Interviewer: How does a nanobody grip a site that combines an exposed strand, a partly greasy helix and scattered charges? The target is an anti-sigma factor antagonist from Actinomadura.

Target sequence: MTSADRPAPPTGLSRERRPGATVVALRGELDMATAPALREALRIALRDPGALVVIDLADVTFCDASGLALLVGTRRRTEREGAAVVLAAPRPHLARLLEISGLDRYFSVHRTVEAAGLAGPGGGSAAA

Starting nanobody, numbered sequentially rather than by an antibody scheme: QVQLVESGGGSVQPGESLRLSCQASGRLSSLNMVAWYRQAPGKQRELVARIKSDGRTNYGDSAWGRFTISRDNTRNTVYLQMTSLNVEDTAVYYCNGINLSTRSDITFNMYWGRGTQVTVSS

This is the structural model for those sequences.
């Protein structure tokens, strides 16, 4: 679960539209309890997503299989609308979970939101 | 910050009715959506019913035709009227509120109650 480094933020999301990208920052726990409501929130937040969506994971404090499924479903839905989806700033636990599940090859994963925005929709990072 | 308190749960027999209440500590009108979710042991929390601030409603598949969500802004309360209950309705029922903030672009903040147990058994 969450390390003792800092308290868990309340679960939610914030959307910020930027030139060239829509950034959605997820907060809190992504699990069986929260995923259904977050899915609905993401559907609302990602209407007309533009060409690139960056999912900022810096404040995600816990994620299980339901949380991973939420991220996968969000990418699939958003790409049907013509936008690429990339992930940014996962904490070490979530980065490990993405690696173990093989989803670090499915997603373009970046250290920062800034790096993710520069990489663009095709995932121009060296990994892949 | 908004607190949500559920009440009205209990044990009933199949075919009976219950009305659940969710009372908000802040103004209910500040919540853009209020929903009832339920979670049986070992299952993912699932949407039962949702009501938007404009009164529009949506129902989960398990609730179609049997449950009605409503809101009373003067009492700061959202209700779930449940009828024709069966054993598969046994779960903890959670009130969920979503506040939309336009301070920067769009922000969703989720608030959850502690839940109220509904048990349907003969």
């Amino acid at each position: 679960m969450t390390s003792a480094d800092r308290p868990a933020p309340p679960t939610g999301l914030s959307r910020e539209r930027r030139p060239g990208a829509t950034v959605v920052a997820l907060r809190g726990e992504l699990d069986m309890a929260t995923a259904p409501a977050l899915r609905e929130a993401l559907r609302i937040a990602l209407r007309d997503p533009g060409a690139l969506v960056v999912i900022d994971l810096a404040d995600v404090t816990f994620c299980d299989a339901s949380g991973l499924a939420l991220l996968v479903g969000t990418r699939r839905r958003t790409e049907r609308e013509g936008a690429a989806v990339v992930l940014a700033a996962p904490r070490p636990h979530l980065a490990r979970l993405l690696e173990i599940s093989g989803l670090d090859r499915y997603f373009s994963v970046h250290r920062t939101v800034e790096a993710a925005g520069l990489a663009g929709p095709g995932g121009g990072s060296a990994a892949a | 910050q908004v607190q949500l308190v559920e009440s009205g749960g209990g044990s009933v027999q199949p075919g009976e009715s219950l009305r659940l209440s969710c009372q908000a500590s802040g103004r209910l009108s500040s919540l853009n959506m209020v929903a009832w979710y339920r979670q049986a042991p070992g299952k993912q929390r699932e949407l039962v019913a949702r009501i938007k601030s404009d009164g529009r409603t949506n129902y989960g598949d398990s609730a179609w035709g049997r449950f009605t969500i409503s809101r009373d802004n003067t009492r700061n309360t959202v209700y779930l009227q449940m009828t024709s209950l069966n054993v598969e309705d046994t779960a903890v029922y959670y009130c969920n509120g979503i506040n939309l903030s336009t301070r920067s672009d769009i922000t969703f903040n989720m608030y959850w109650g502690r839940g109220t147990q509904v048990t349907v058994s003969s």

Designer: Its CDR3 loop pairs backbone to backbone with the target's Thr11, Leu13 and Arg15, while loop and framework side chains meet the neighbouring helix. All structures and outcomes here are computed, with no experiment to confirm them. Each mutant is compared with the reference, the best design so far.

Interviewer: What happens with glutamine in place of Ile106, in CDR3?

Designer: It is a poorer predicted binder. Isoleucine lies against the target's Arg15 and hydrogen-bonds to it through the backbone. The mutant has no reliable pose, so I can only infer that a nonpolar side chain suits this spot.

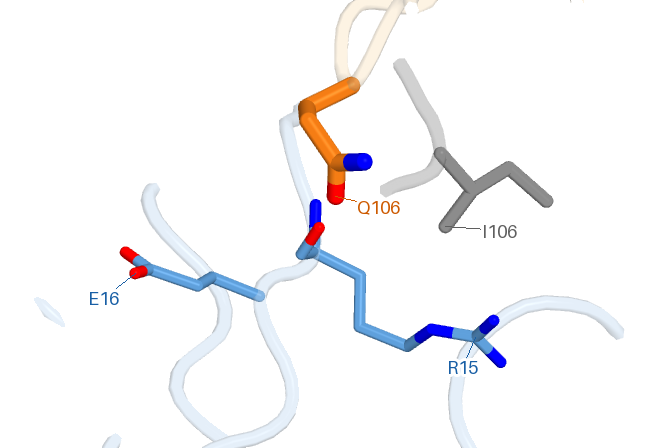
Glutamine in place of Ile106, overlaid on the earlier pose near target Arg15 and Glu16, with the old side chain gray, the new orange and target residues blue. Throughout, dashed lines are the polar contacts of just the one model drawn; only those that persist from model to model count as bonds in the text.

Interviewer: And valine in place of Met110?

Designer: Predicted affinity is lower. Methionine touches the target's Thr11, Ala37 and Leu38, bridging loop and helix. Valine may be too short for that, and its mutant cannot be placed with confidence.

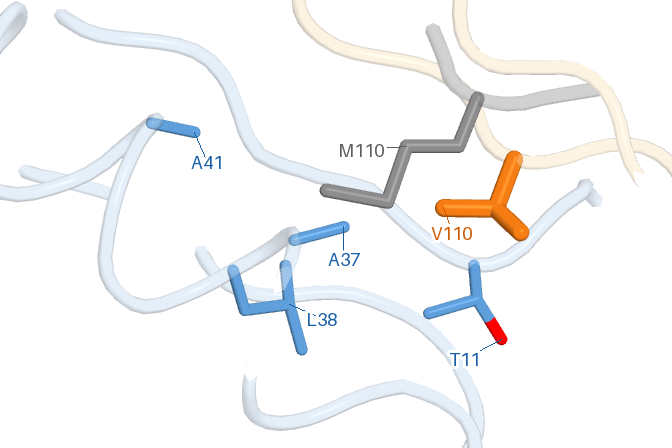
Valine in place of Met110, with target Thr11, Ala37, Leu38 and Ala41.

Interviewer: What about tyrosine in place of Asp105?

Designer: The modelled interface deteriorates. Aspartate forms a salt bridge with the target's Arg15, touches Glu16 and hydrogen-bonds to the backbone of Arg17. Tyrosine trades that charge for a bulky ring, and the binding position becomes uncertain.

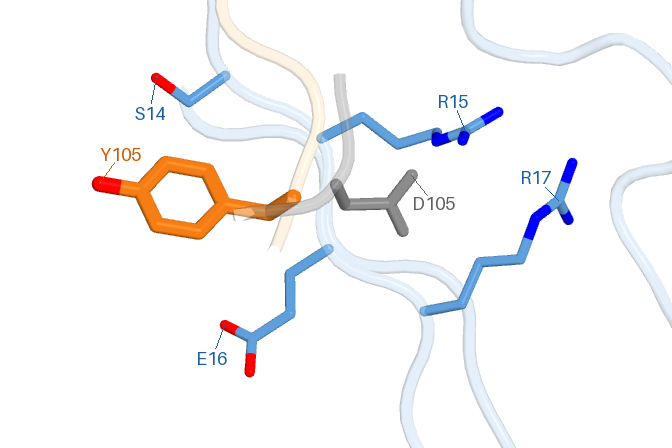
Tyrosine in place of Asp105, with target Ser14, Arg15, Glu16 and Arg17.

Interviewer: And leucine in place of Asp105?

Designer: That is also predicted to bind worse, with no dependable pose. Leucine resembles aspartate in shape but cannot make its polar bonds, which may contribute.

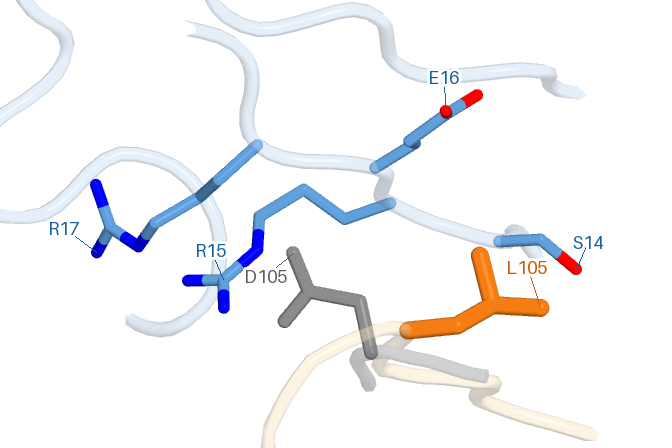
Leucine in place of Asp105, with target Ser14, Arg15, Glu16 and Arg17.

Interviewer: What does isoleucine in place of Phe108 do?

Designer: Predicted affinity is much higher, and this mutant becomes the reference. Both residues contact the target's Leu13, Ala41 and Ile44, with backbone hydrogen bonds to Leu13 and Arg27. Those unchanged contacts don't explain the gain; perhaps isoleucine fits between strand and helix more easily than a ring.

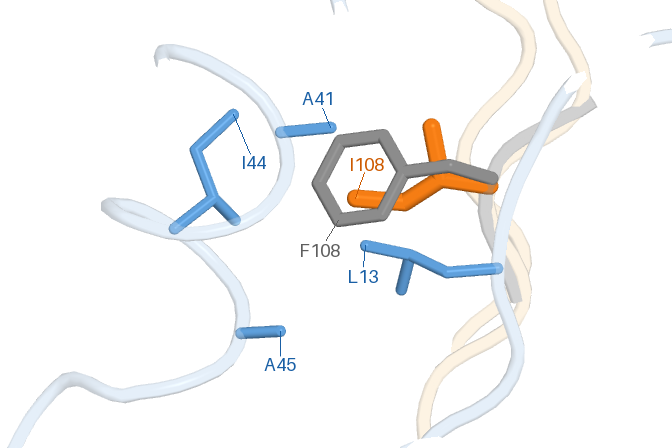
Isoleucine in place of Phe108, with target Leu13, Ala41, Ile44 and Ala45.

Interviewer: How about arginine in place of Thr107?

Designer: The modelled interaction gets far weaker. In this reference, threonine only grazes the target's Leu13, Ser14 and Arg27. A long cation could crowd the strand or repel Arg27, though no trustworthy pose emerges to show it.

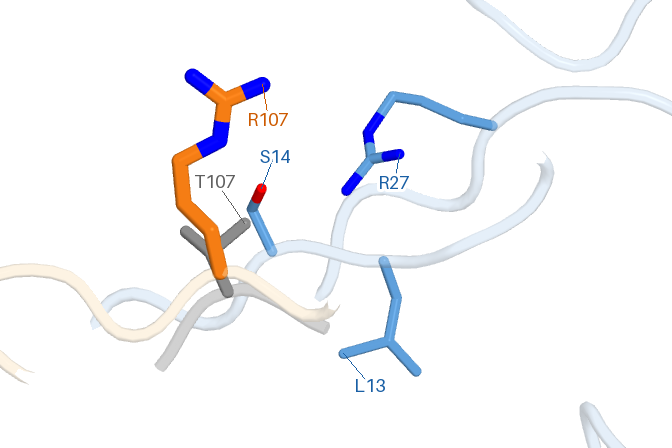
Arginine in place of Thr107, overlaid on the earlier pose near target Leu13, Ser14 and Arg27.

Interviewer: And glutamine in place of Asn109?

Designer: It is a much poorer predicted binder. Asparagine touches the target's Pro10 and hydrogen-bonds to Arg27, whereas glutamine keeps no lasting contact. The nanobody shifts: its Met33, Arg50 and Ile98 gain helix contacts while its Tyr37 and Gln44 lose contacts. One extra methylene seems enough to misplace the amide.

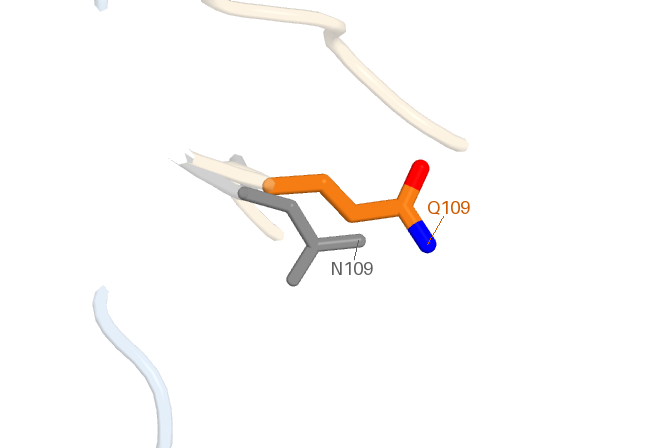
Glutamine in place of Asn109, with the old binder overlaid on the new pose and no target residue near enough to draw.

Interviewer: What comes of leucine in place of Ile106?

Designer: The modelled interface improves, so the reference now carries Leu106 alongside Ile108. Leucine keeps the contact and backbone bond with the target's Arg15 and also reaches Ala45. Branching farther from the backbone probably brings it within range of the helix.

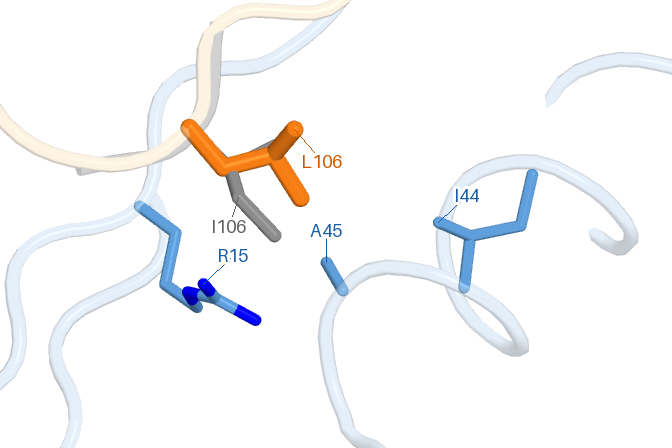
Leucine in place of Ile106, with target Arg15, Ile44 and Ala45.

Interviewer: And isoleucine in place of Asp105?

Designer: Predicted affinity is about the same, so aspartate stays. The salt bridge and hydrogen bond disappear, but isoleucine rests against the target's Ser14, Arg15 and Glu16. Its strand-favoring shape may compensate, so the charge looks dispensable here. Tyrosine and leucine sat in an earlier reference, which limits comparison.

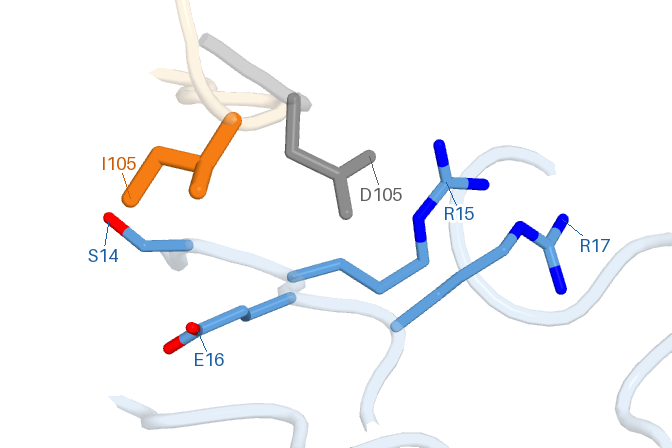
Isoleucine in place of Asp105, with target Ser14, Arg15, Glu16 and Arg17.

Interviewer: What about lysine in place of Met110?

Designer: This mutant is predicted to bind far worse and has no settled pose. Lysine has the reach, but would presumably bury a charge where methionine meets the target's nonpolar Ala37 and Leu38.

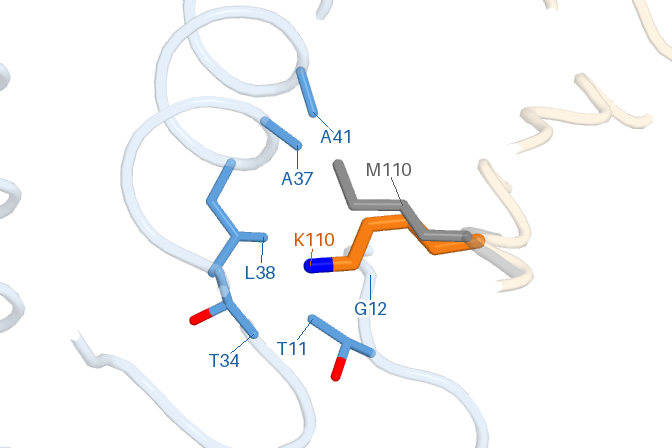
Lysine in place of Met110, overlaid on the earlier pose near target Thr11, Gly12, Thr34, Ala37, Leu38 and Ala41.

Interviewer: How does glutamate in place of Asp105 fare?

Designer: The modelled interaction gets weaker. Glutamate keeps the charge yet loses the bonds to the target's Arg15 and Arg17, touching only Glu16, another acid. Given the isoleucine result, fit seems to matter more than charge alone.

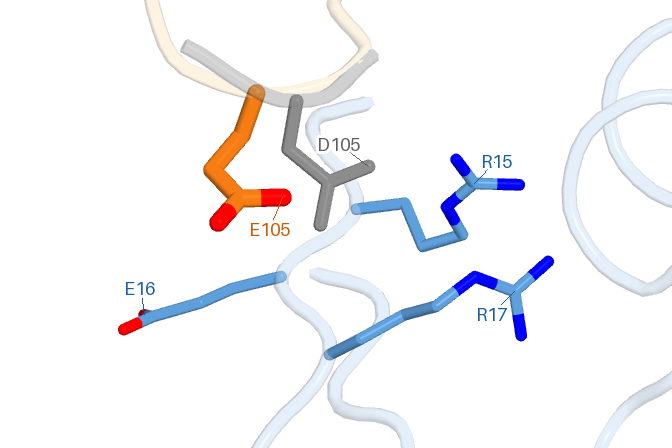
Glutamate in place of Asp105, with target Arg15, Glu16 and Arg17.

Interviewer: And asparagine in place of Thr107?

Designer: The modelled interface holds level, and threonine is retained. In the current reference it hydrogen-bonds to the target's Ser14; asparagine does too, and also bonds to Arg27 without evident benefit. Small, neutral polar residues appear to suit this position.

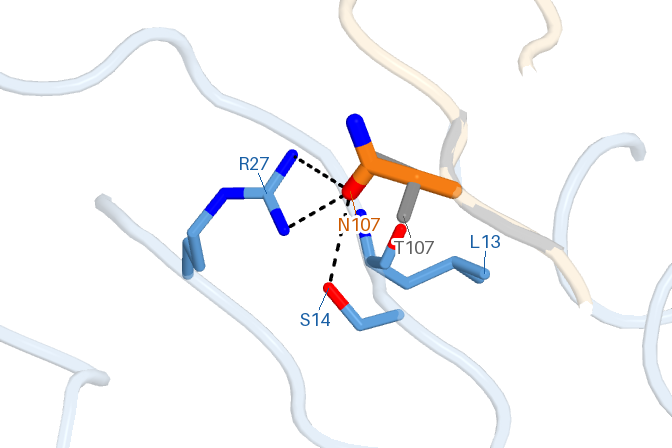
Asparagine in place of Thr107, with target Leu13, Ser14 and Arg27.

Interviewer: What follows from valine in place of Ile108?

Designer: Predicted affinity is lower. Valine preserves the backbone bonds and the contacts with the target's Leu13 and Ala41, but misses Ile44. Isoleucine likely strikes a balance, long enough to reach without phenylalanine's bulk.

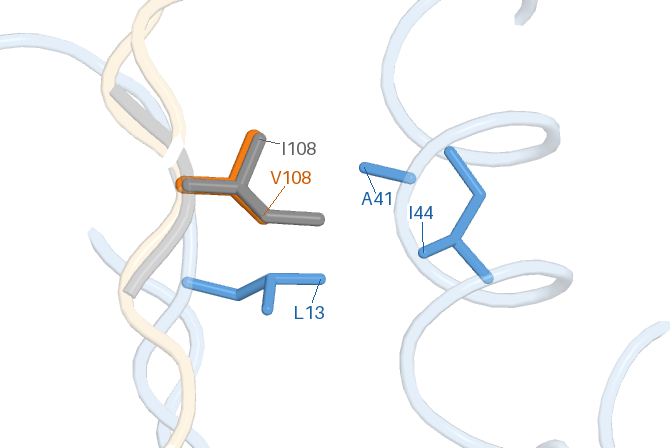
Valine in place of Ile108, with target Leu13, Ala41 and Ile44.

Interviewer: What about phenylalanine in place of Leu100, earlier in CDR3?

Designer: It is predicted to bind about as well, so leucine remains. Either side chain just brushes the target's Ile44, and the ring finds nothing further.

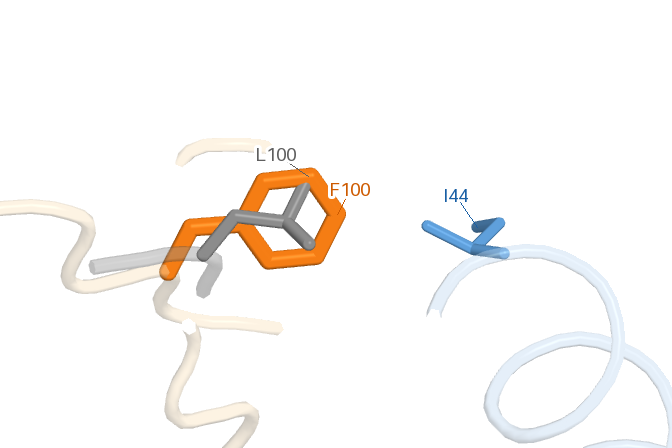
Phenylalanine in place of Leu100, with target Ile44.

Interviewer: And glycine in place of Leu100?

Designer: The modelled interface deteriorates sharply. That light contact goes, the binder's Ile108 also loses the target's Ile44, and framework Arg45 loses its backbone bond to the target's Met32. I infer that a large side chain here braces the loop, while glycine loosens it.

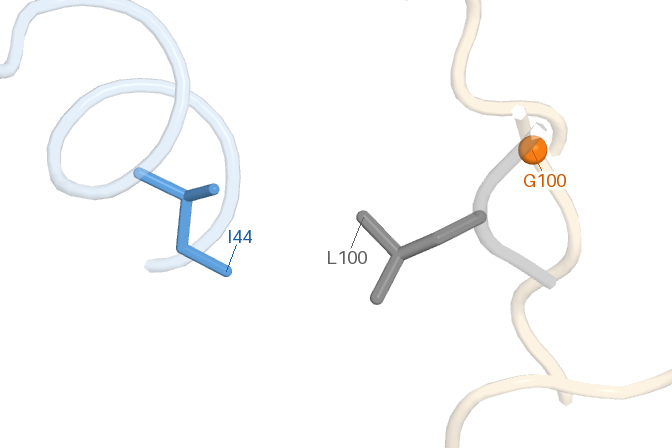
Glycine in place of Leu100, with target Ile44.

Interviewer: What happens with methionine in place of Ile98?

Designer: It is a far better predicted binder and becomes the reference. Isoleucine has no persistent target contact, while methionine reaches the target's Ala37 and Glu40. The binder's Arg50, in CDR2, also comes to rest against Glu40. The longer, flexible chain plausibly fills a gap over the helix.

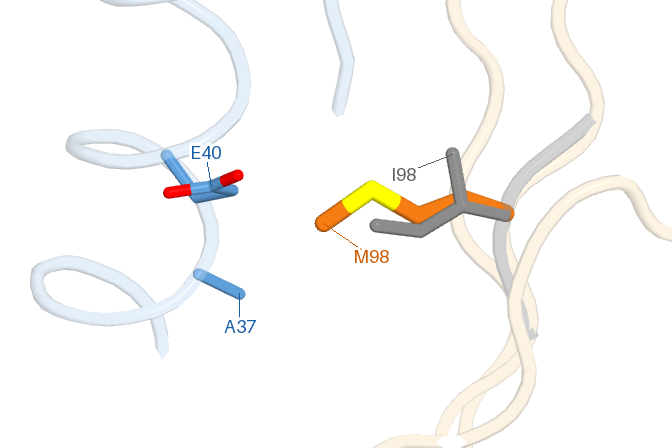
Methionine in place of Ile98, with target Ala37 and Glu40.

Interviewer: And leucine in place of Met110?

Designer: Predicted affinity is essentially unchanged, and methionine is kept. Leucine reproduces its contacts with the target's Thr11, Ala37 and Leu38, while the binder's Met98 exchanges the target's Ala37 for Ala41 and Ile44. Nonpolar reach seems to count more than sulfur.

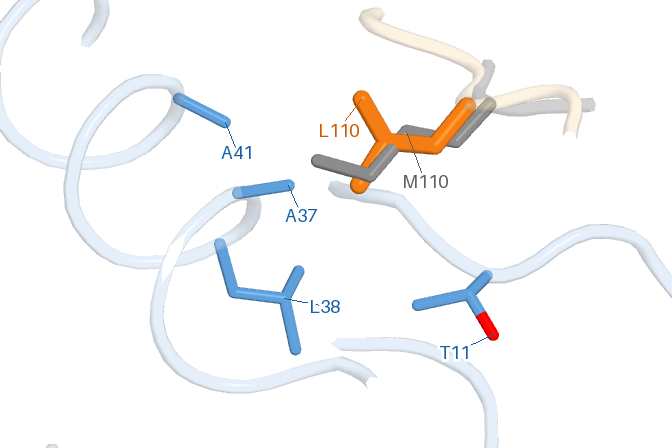
Leucine in place of Met110, with target Thr11, Ala37, Leu38 and Ala41.

Interviewer: What about lysine in place of Met110, now with Met98 present?

Designer: Again the modelled interaction gets much weaker, without a reliable pose. The added helix contacts apparently cannot offset a charge in methionine's greasy niche.

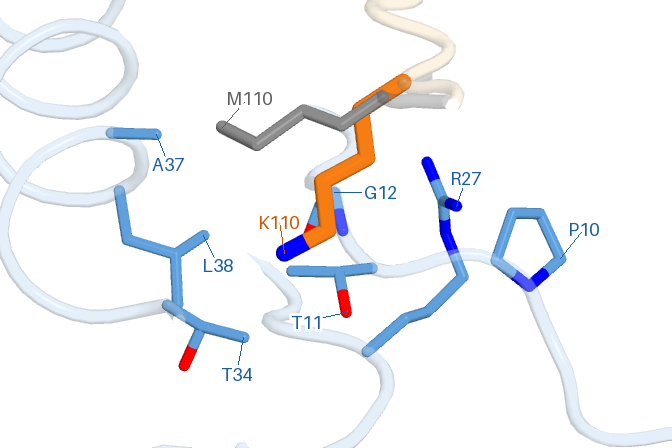
Lysine in place of Met110, overlaid on the earlier pose near target Pro10, Thr11, Gly12, Arg27, Thr34, Ala37 and Leu38.

Interviewer: Which design is best overall?

Designer: The one carrying Met98, Leu106 and Ile108. It has a confidently modelled interface and is predicted to bind far better than the start.

Final sequence: QVQLVESGGGSVQPGESLRLSCQASGRLSSLNMVAWYRQAPGKQRELVARIKSDGRTNYGDSAWGRFTISRDNTRNTVYLQMTSLNVEDTAVYYCNGMNLSTRSDLTINMYWGRGTQVTVSS

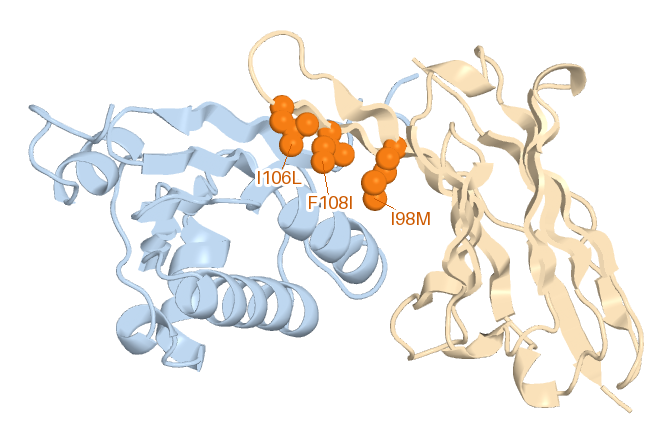
The final complex, target pale blue and binder pale orange, with side chains that differ from the start as orange spheres.

Interviewer: So what does this target want from a binder?

Designer: The predictions favor a CDR3 that pairs with the target's backbone at Thr11, Leu13 and Arg15 and turns aliphatic side chains toward the helix. On the binder, that means leucine at 106, isoleucine at 108, methionine or leucine at 110, and methionine at 98. They also favor a large hydrophobic residue at 100, threonine or asparagine at 107, asparagine at 109, and aspartate or isoleucine at 105. Framework Tyr37, Gln44, Arg45 and Trp112 cover the target's stretch from Met32 to Ala37, though no mutant probes them.

They argue against positive charge at 107 or 110, glutamine at 106 or 109, glycine at 100, and tyrosine, leucine or glutamate at 105. Valine appears too short at 108 and 110, and phenylalanine too bulky at 108.